Side-chain chemistry at a nanobody interface with GlpE

A protein surface made of helices and loops, with charged, polar and oily groups side by side, poses a chemical problem. A binder has to displace water from it, and every polar group it buries needs a new partner. The surface here belonged to the thiosulfate sulfurtransferase GlpE, and the binder was a nanobody, varied one edit at a time. All the structures and binding effects described were computed, and none should be taken as an experimental result.

The target sequence was: MSSYKQISVEETKEMISSDIYLLDIRDKSSYSSSHISGAIHVSNESIDEFVANADKDKKTIIYCYKGISSRDAAQYFFDIGFKDVFSMQGGYEMWVDSDV

The starting nanobody was: EVQLLESGGGEVQPGGSLRLSCAASGFTISNYTLSWYRQAPGKQREWVSVILRGGVTNYAESVKGRFTISRDNAKNTLYLQMSSLRAEDTAVYYCAKWVFGEALITYLYWGQGTLVTVKP

Backbone model:
């Protein structure tokens, strides 16, 4: 019974003003070009520092380009002790489409 | 070639101790996040403990205070020191290496496992 969860763009919009981690795992250039307001970029180089300092009880929403690779990343965060982890369905692509 | 070889399993009485080893070859363990998982008969594989590349550790609640993950970089070996063992700790224990690629694409390489049996 223990795994990450999926969350929609619309549900994410409802949570974004709350005290959550919102993690963008896309490449640095994509994040720098545009990203969800308040998102923290997490890469291979920064993930250990983020995890070491994180409150693992805090809701954590992870997104990528299209909502595929963020599933595996969410499993990683869950498997290292984060209690409440979500992968956002549709990724940044769907977020942008819905925000118009 | 990447290999992970667990050893140190066996039968133990409740309250006893065991130390599991995971000998790694084909990579330097300090460059990777490493985890222990376990799978009891008829159950899903569950996370037990992790050590990050920088040496920070974390544990599943069910094992906190009883299990200690560590590594010896000179021997390229990961350890799990288990104490105060209980019947519910009976499982095959696996070590695993986390791999991260660009855009944080992630996956695991698994060892073959070592059986720990805590007698009722």
């Amino acid at each position: 019974m223990s795994s990450y969860k999926q969350i929609s763009v619309e549900e994410t919009k409802e949570m974004i003003s709350s005290d959550i981690y919102l993690l963008d795992i896309r490449d640095k250039s994509s994040y720098s070009s545009s990203h969800i307001s308040g998102a923290i970029h997490v890469s291979n180089e920064s993930i250990d520092e983020f995890v070491a300092n994180a409150d693992k009880d805090k809701k954590t929403i992870i997104y990528c380009y299209k909502g595929i690779s963020s599933r595996d990343a969410a499993q990683y965060f869950f498997d290292i002790g984060f209690k409440d982890v979500f992968s956002m369905q549709g990724g940044y692509e769907m977020w942008v489409d819905s925000d118009v | 070639e990447v290999q992970l070889l667990e050893s140190g399993g066996g039968e133990v009485q409740p309250g006893g101790s065991l130390r599991l080893s995971c000998a790694a070859s084909g990579f330097t363990i300090s460059n990777y996040t490493l985890s222990w998982y376990r799978q009891a008969p008829g159950k899903q594989r569950e996370w037990v403990s992790v050590i990050l590349r920088g040496g920070v550790t974390n544990y599943a609640e069910s094992v906190k205070g009883r299990f200690t993950i560590s590594r010896d970089n000179a021997k390229n070996t990961l350890y799990l020191q288990m104490s105060s063992l209980r019947a519910e700790d009976t499982a095959v224990y696996y070590c695993a290496k986390w791999v991260f690629g660009e855009a944080l694409i992630t996956y695991l390489y698994w060892g073959q496992g070592t059986l720990v049996t805590v007698k009722p």

Numbering ran sequentially along each chain, with no antibody scheme. At the start, the nanobody's CDR1 touched target Tyr76, its framework met Asp79, and its CDR2 reached from Asn44 to Ile80, while CDR3 covered a patch around Ile47 and Tyr76. This design was the first running best.

The predicted effect of the first edit, L104H in CDR3, was weaker binding. Leu104 had nestled against target Ile25, Ser43, Asn44 and Ile47, whereas histidine only grazed Ile25, Ser69 and Asp72. A polar ring was probably a poor partner for the isoleucines.

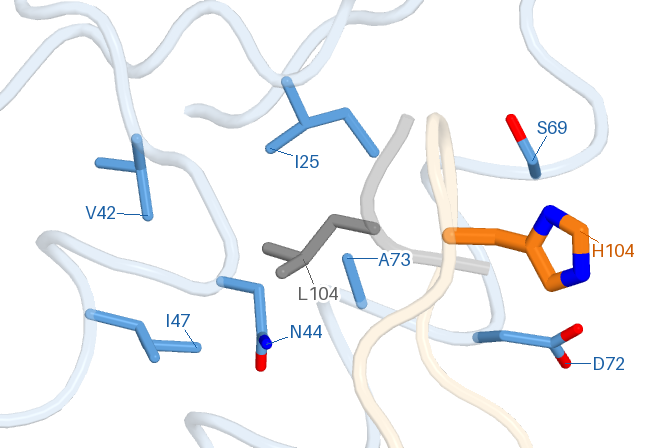
L104H is shown with the old side chain gray, the new one orange and target residues, including Ile25, Ile47 and Ser69, blue. Throughout, dashed lines are the polar contacts of just the one model drawn; the text goes by what most predictions agree on, which may be fewer bonds.

Candidate T106E, also in CDR3, was predicted to enhance affinity and became the running best. Thr106 had hydrogen-bonded to the backbone of target Asp72, a residue the glutamate hardly touched. However, neighboring binder Ile105 now packed against target Asp72, Ala73 and Tyr76, while binder Arg53 lost its packing on Asp48 but kept their salt bridge. The benefit may therefore have come indirectly, through Ile105.

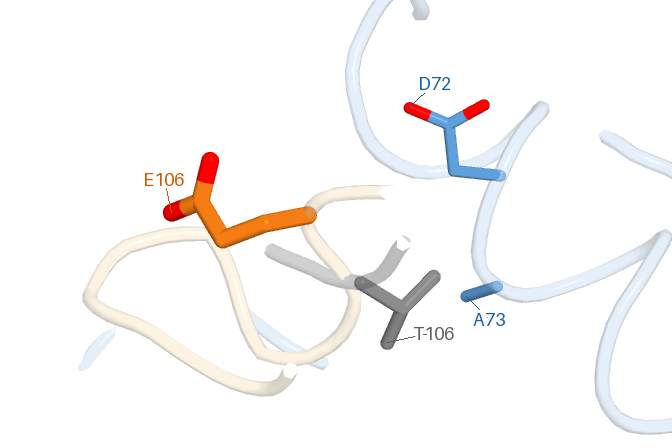
T106E is shown with target Asp72 and Ala73.

The modelled affinity of N58F, in CDR2, came out about even with the running best, and the edit was set aside. A hydrogen bond to the backbone of target Ile80 gave way to packing against Val51 and Lys56. Binder Leu52 and Val56 gained contact with target Asp48 and Ala52, but binder Thr33 lost its hydrogen bond to Tyr76 and binder Trp98 left Gln75. Gains and losses plausibly cancelled.

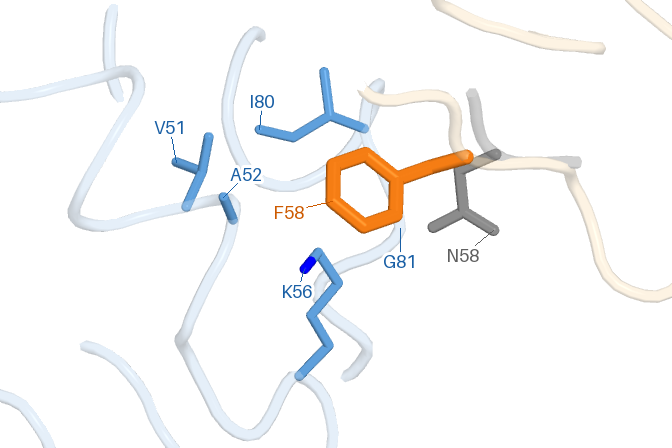
N58F is shown with target Val51, Lys56 and Ile80.

Following V50K, the nanobody was expected to bind far less tightly. Val50 in CDR2 had rested on target Ile80, and with lysine no reliable binding arrangement emerged. Burying a long, charged side chain against hydrocarbon was the likely cost.

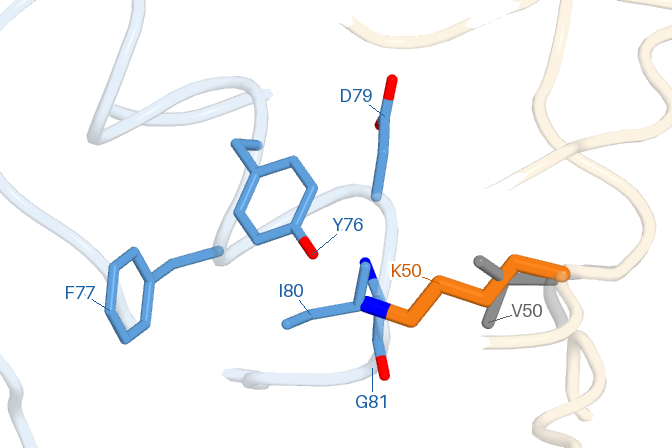
V50K is laid onto the earlier design's pose, near target Tyr76, Asp79 and Ile80.

For L104G, the computed call was much worse. Glycine removed the side chain that had met target Ile25, Ile47 and their neighbors, and the nanobody could no longer be placed with confidence. Lost packing and a floppier CDR3 could both have contributed.

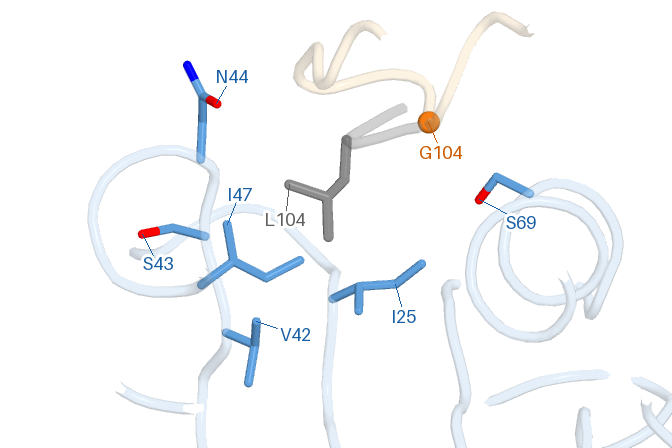
L104G is shown with target Ile25, Ser43, Asn44 and Ile47.

As far as predicted binding went, F100L was highly detrimental. Phe100 in CDR3 had spanned target Asn44, Ile47 and Tyr76, and the leucine candidate had no dependable pose. Leucine is also oily, so the ring's reach and flat shape seemed to matter.

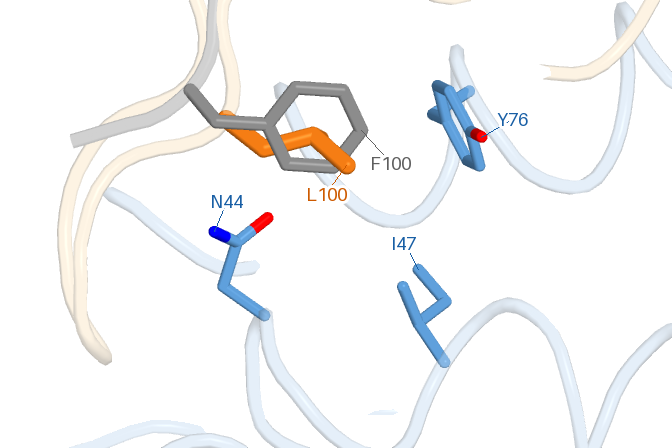
F100L is shown with target Asn44, Ile47 and Tyr76.

The expected effect of T33M was much weaker binding. Thr33 in CDR1 had both packed against target Tyr76 and hydrogen-bonded to it. Methionine lacks the hydroxyl and may have been too long for the space, though its modelled complex was too uncertain to show this.

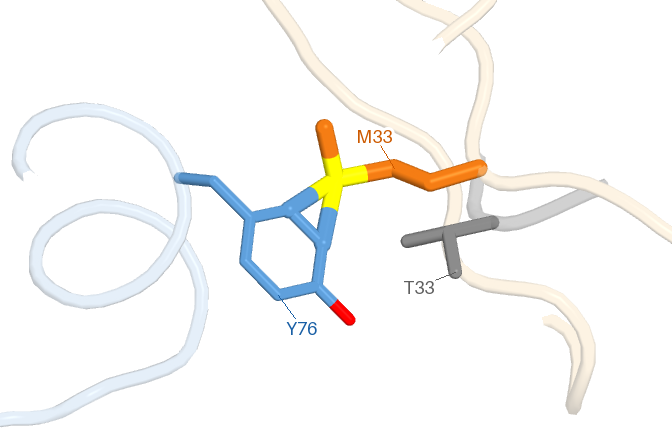
T33M is shown with target Tyr76.

Candidate A103T was predicted to lower affinity. In the running best, Ala103 of CDR3 only brushed target Ile25 and Ser69, and threonine brushed Ser69 alone. Such faint contacts did not explain the loss.

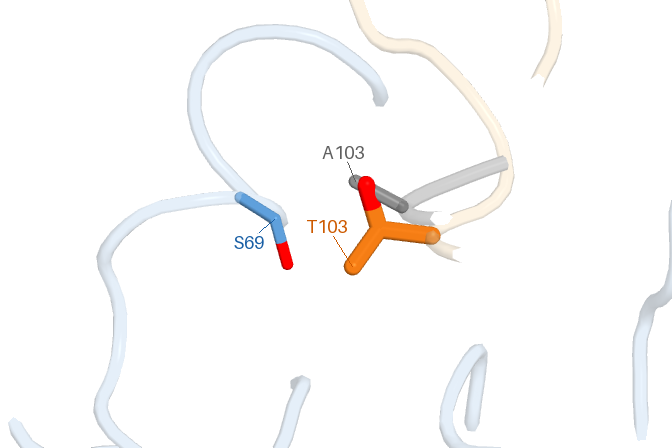
A103T is shown with target Ser69.

The computed affinity of R53I came out far behind the running best. Arg53 in CDR2 had hydrogen-bonded to the backbone and side chain of target Asn44 and formed a salt bridge with Asp48. An isoleucine side chain can do none of this, which probably explained why no convincing pose was found.

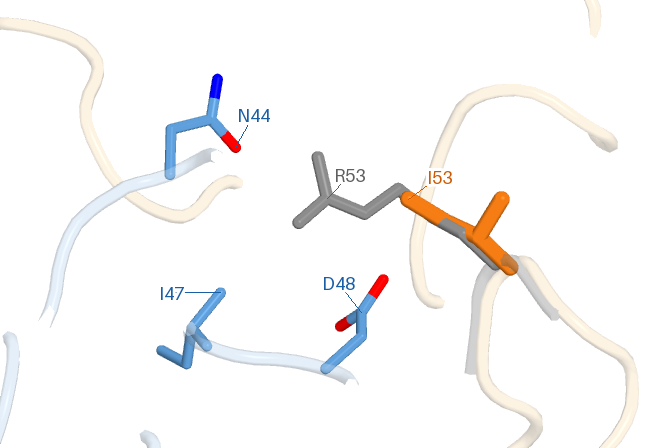
R53I is laid onto the earlier design's pose, near target Asn44, Ile47 and Asp48.

Following R53H, the nanobody was expected to bind much less tightly. Histidine packed against target Asp48 and hydrogen-bonded to it, but the salt bridge and the bonds to Asn44 were gone. Binder Leu52 and Gly54 also engaged Asp48, and binder Glu106 bonded to the backbone of Ala73, while binder Ile105 slipped off Asp72 and Ala73. The new contacts apparently could not replace arginine's length and charge.

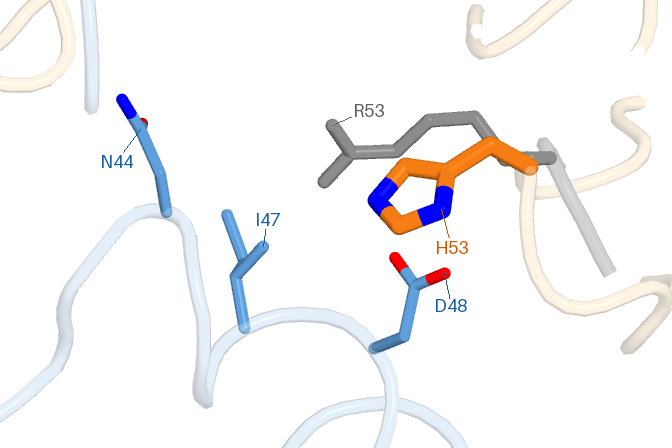
R53H is shown with target Asn44, Ile47 and Asp48.

For Y107A, the computed call was better, and it joined T106E in the running best. Neither tyrosine nor alanine at this CDR3 position made steady contact with the target, so the contacts offered no explanation. Removing a bulky ring might have helped the loop settle, but that remained conjecture.

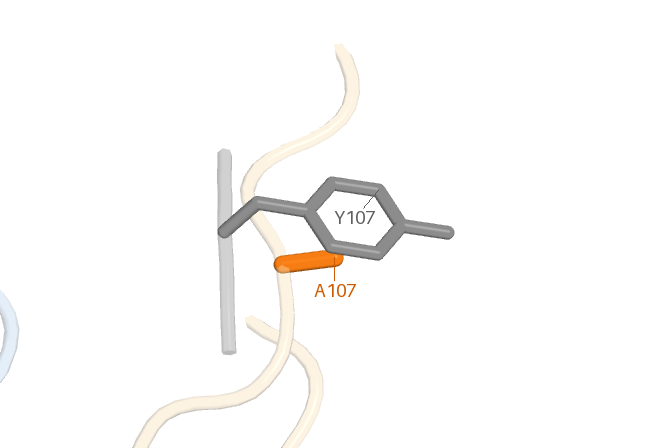
Y107A is shown, with no target residue close enough to be drawn.

As far as modelled binding went, W98M was strongly detrimental. Trp98 in CDR3 had lain across target Gln75, Tyr76 and Asp79, and methionine kept only Tyr76. A thin, flexible chain presumably could not cover the helix as the broad indole ring had.

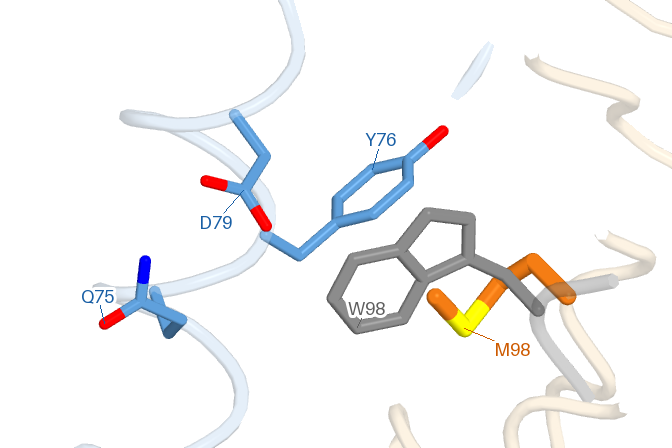
W98M is shown with target Gln75, Tyr76 and Asp79.

The predicted effect of R53T was far weaker binding. Threonine hydrogen-bonded to target Asp48 but lost arginine's salt bridge and its hold on Asn44. The pose shifted, and binder Trp98 came away from target Gln75 and Asp79, suggesting that Arg53 had helped position the whole nanobody.

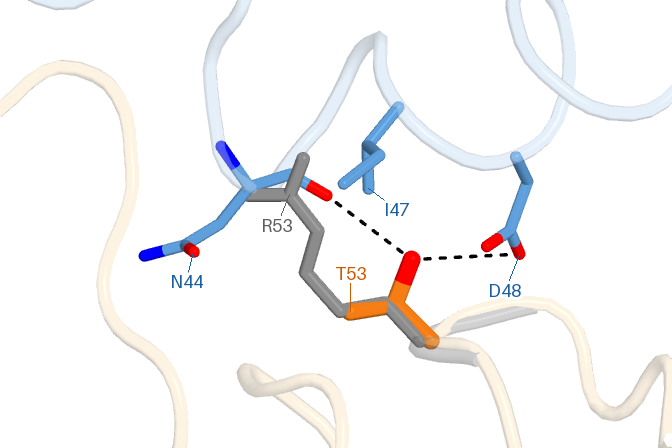
R53T is shown with the old binder laid onto the new pose, near target Asn44, Ile47 and Asp48.

Candidate L104Q was predicted to lower affinity sharply. Leu104 had been lying against target Ile25, Ser43 and Ile47, and glutamine left the binding geometry unresolved. Together with histidine and glycine, it suggested that this position needed both bulk and nonpolar character.

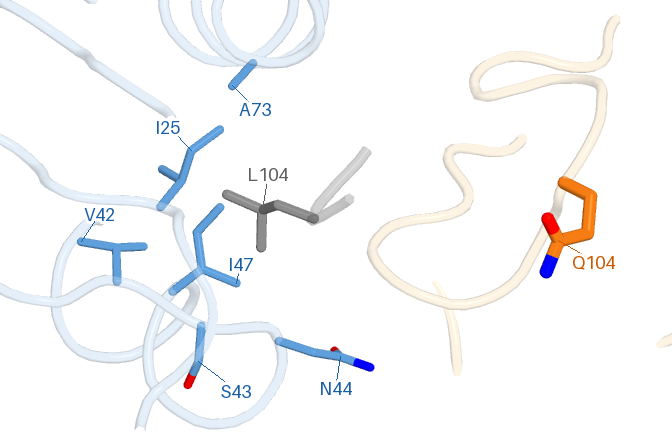
L104Q is laid onto the earlier design's pose, near target Ile25, Ser43 and Ile47.

Set against the running best, the predicted affinity of F100V came out far behind. Valine still reached target Asn44 but lost Ile47 and Tyr76. As with leucine, a smaller aliphatic group seemed unable to stand in for a ring that bridged the helices.

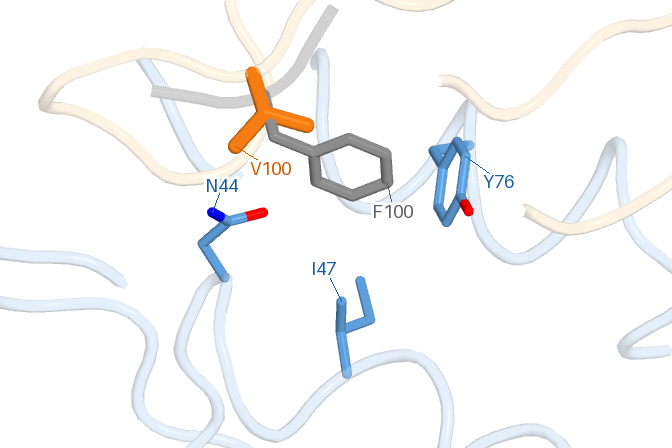
F100V is shown with target Asn44, Ile47 and Tyr76.

Following A103T, now made on the design carrying Y107A, the nanobody was expected to bind about as tightly as the running best, and the edit was not kept. Threonine packed against target Ser69, where alanine had only skimmed Ile25 and Ser69. That firmer contact may have offset whatever the edit had cost before.

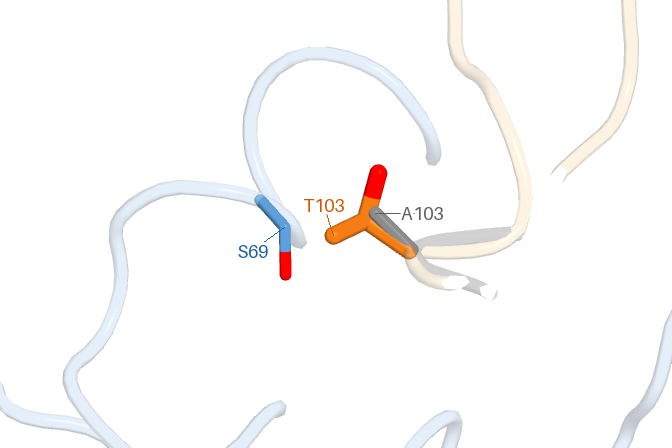
A103T is shown beside target Ser69.

For I105Q, the computed call was far worse. Ile105 in CDR3 had sat against target Asp72, Ala73 and Tyr76, and the glutamine candidate gave no trustworthy pose. An amide was probably ill suited to the alanine methyl and tyrosine ring, which fitted the idea that T106E had acted through this packing.

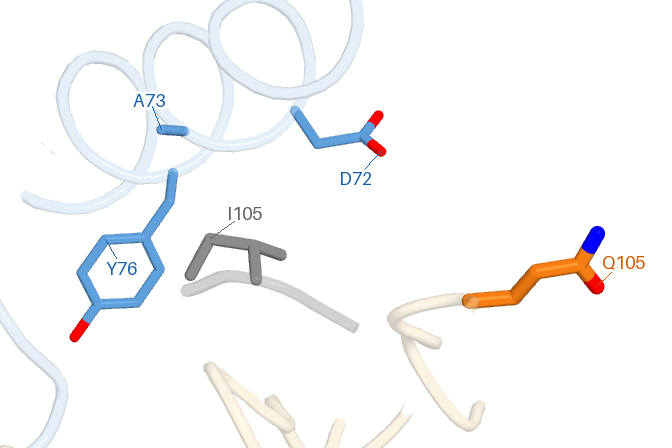
I105Q is laid onto the earlier design's pose, near target Asp72, Ala73 and Tyr76.

As far as predicted binding went, N58F, now made alongside Y107A, was beneficial, and it was carried forward. Phenylalanine again traded the hydrogen bond to the backbone of target Ile80 for packing on Val51 and Lys56, both of which offer hydrocarbon to a ring. Binder Leu52 gained target Asp48, binder Thr33 lost its hydrogen bond to Tyr76, and binder Trp98 lost Gln75 and Asp79. These changes resembled those in the earlier N58F candidate, so the contacts did not explain the different outcome.

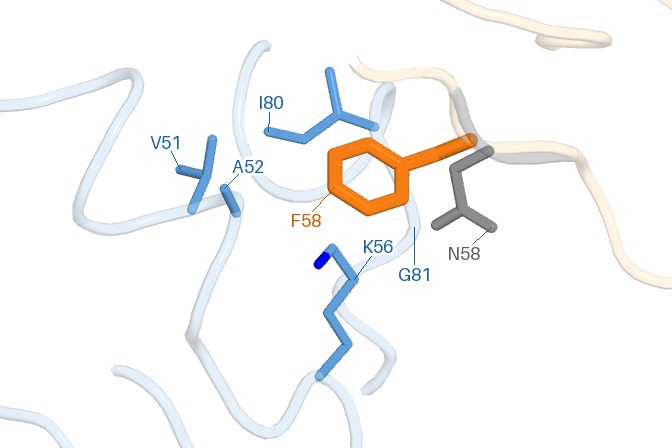
N58F is shown beside target Val51, Lys56 and Ile80.

The best design overall was N58F/T106E/Y107A, which had a confidently modelled interface and was predicted to bind far better than the start.

Its sequence was: EVQLLESGGGEVQPGGSLRLSCAASGFTISNYTLSWYRQAPGKQREWVSVILRGGVTFYAESVKGRFTISRDNAKNTLYLQMSSLRAEDTAVYYCAKWVFGEALIEALYWGQGTLVTVKP

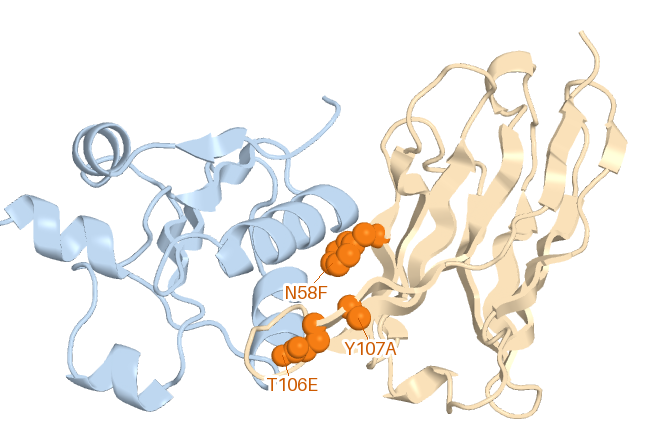
The whole final complex is shown with the target pale blue, the binder pale orange and the side chains that differ from the start as orange spheres.

So what did this target want from a binder? The predictions favored a nonpolar core supplied largely by CDR3: an aromatic Phe100 across target Ile47 and Tyr76, a broad Trp98 on Tyr76, and the aliphatic Leu104 and Ile105 against the Ile25 and Ala73 patches respectively. Beside that core they favored the long, positive Arg53 for target Asn44 and Asp48, a compact Thr33 against Tyr76, and a small, oily Val50 on Ile80. Framework Tyr37 and Trp47 hydrogen-bonded to target Asp79 in both the starting and final designs, though neither was varied.

At the edges, the predictions favored binder Glu106, Ala107 and, in their company, Phe58, while threonine at 103 offered no advantage. Edits at 58 and 103 fared differently as the design around them changed, which made such positions worth revisiting. What the predictions consistently disfavored was replacing the core aromatics with smaller groups, stripping away Leu104, putting polar or charged side chains on the oily contacts, lengthening Thr33 to methionine, or giving up the arginine.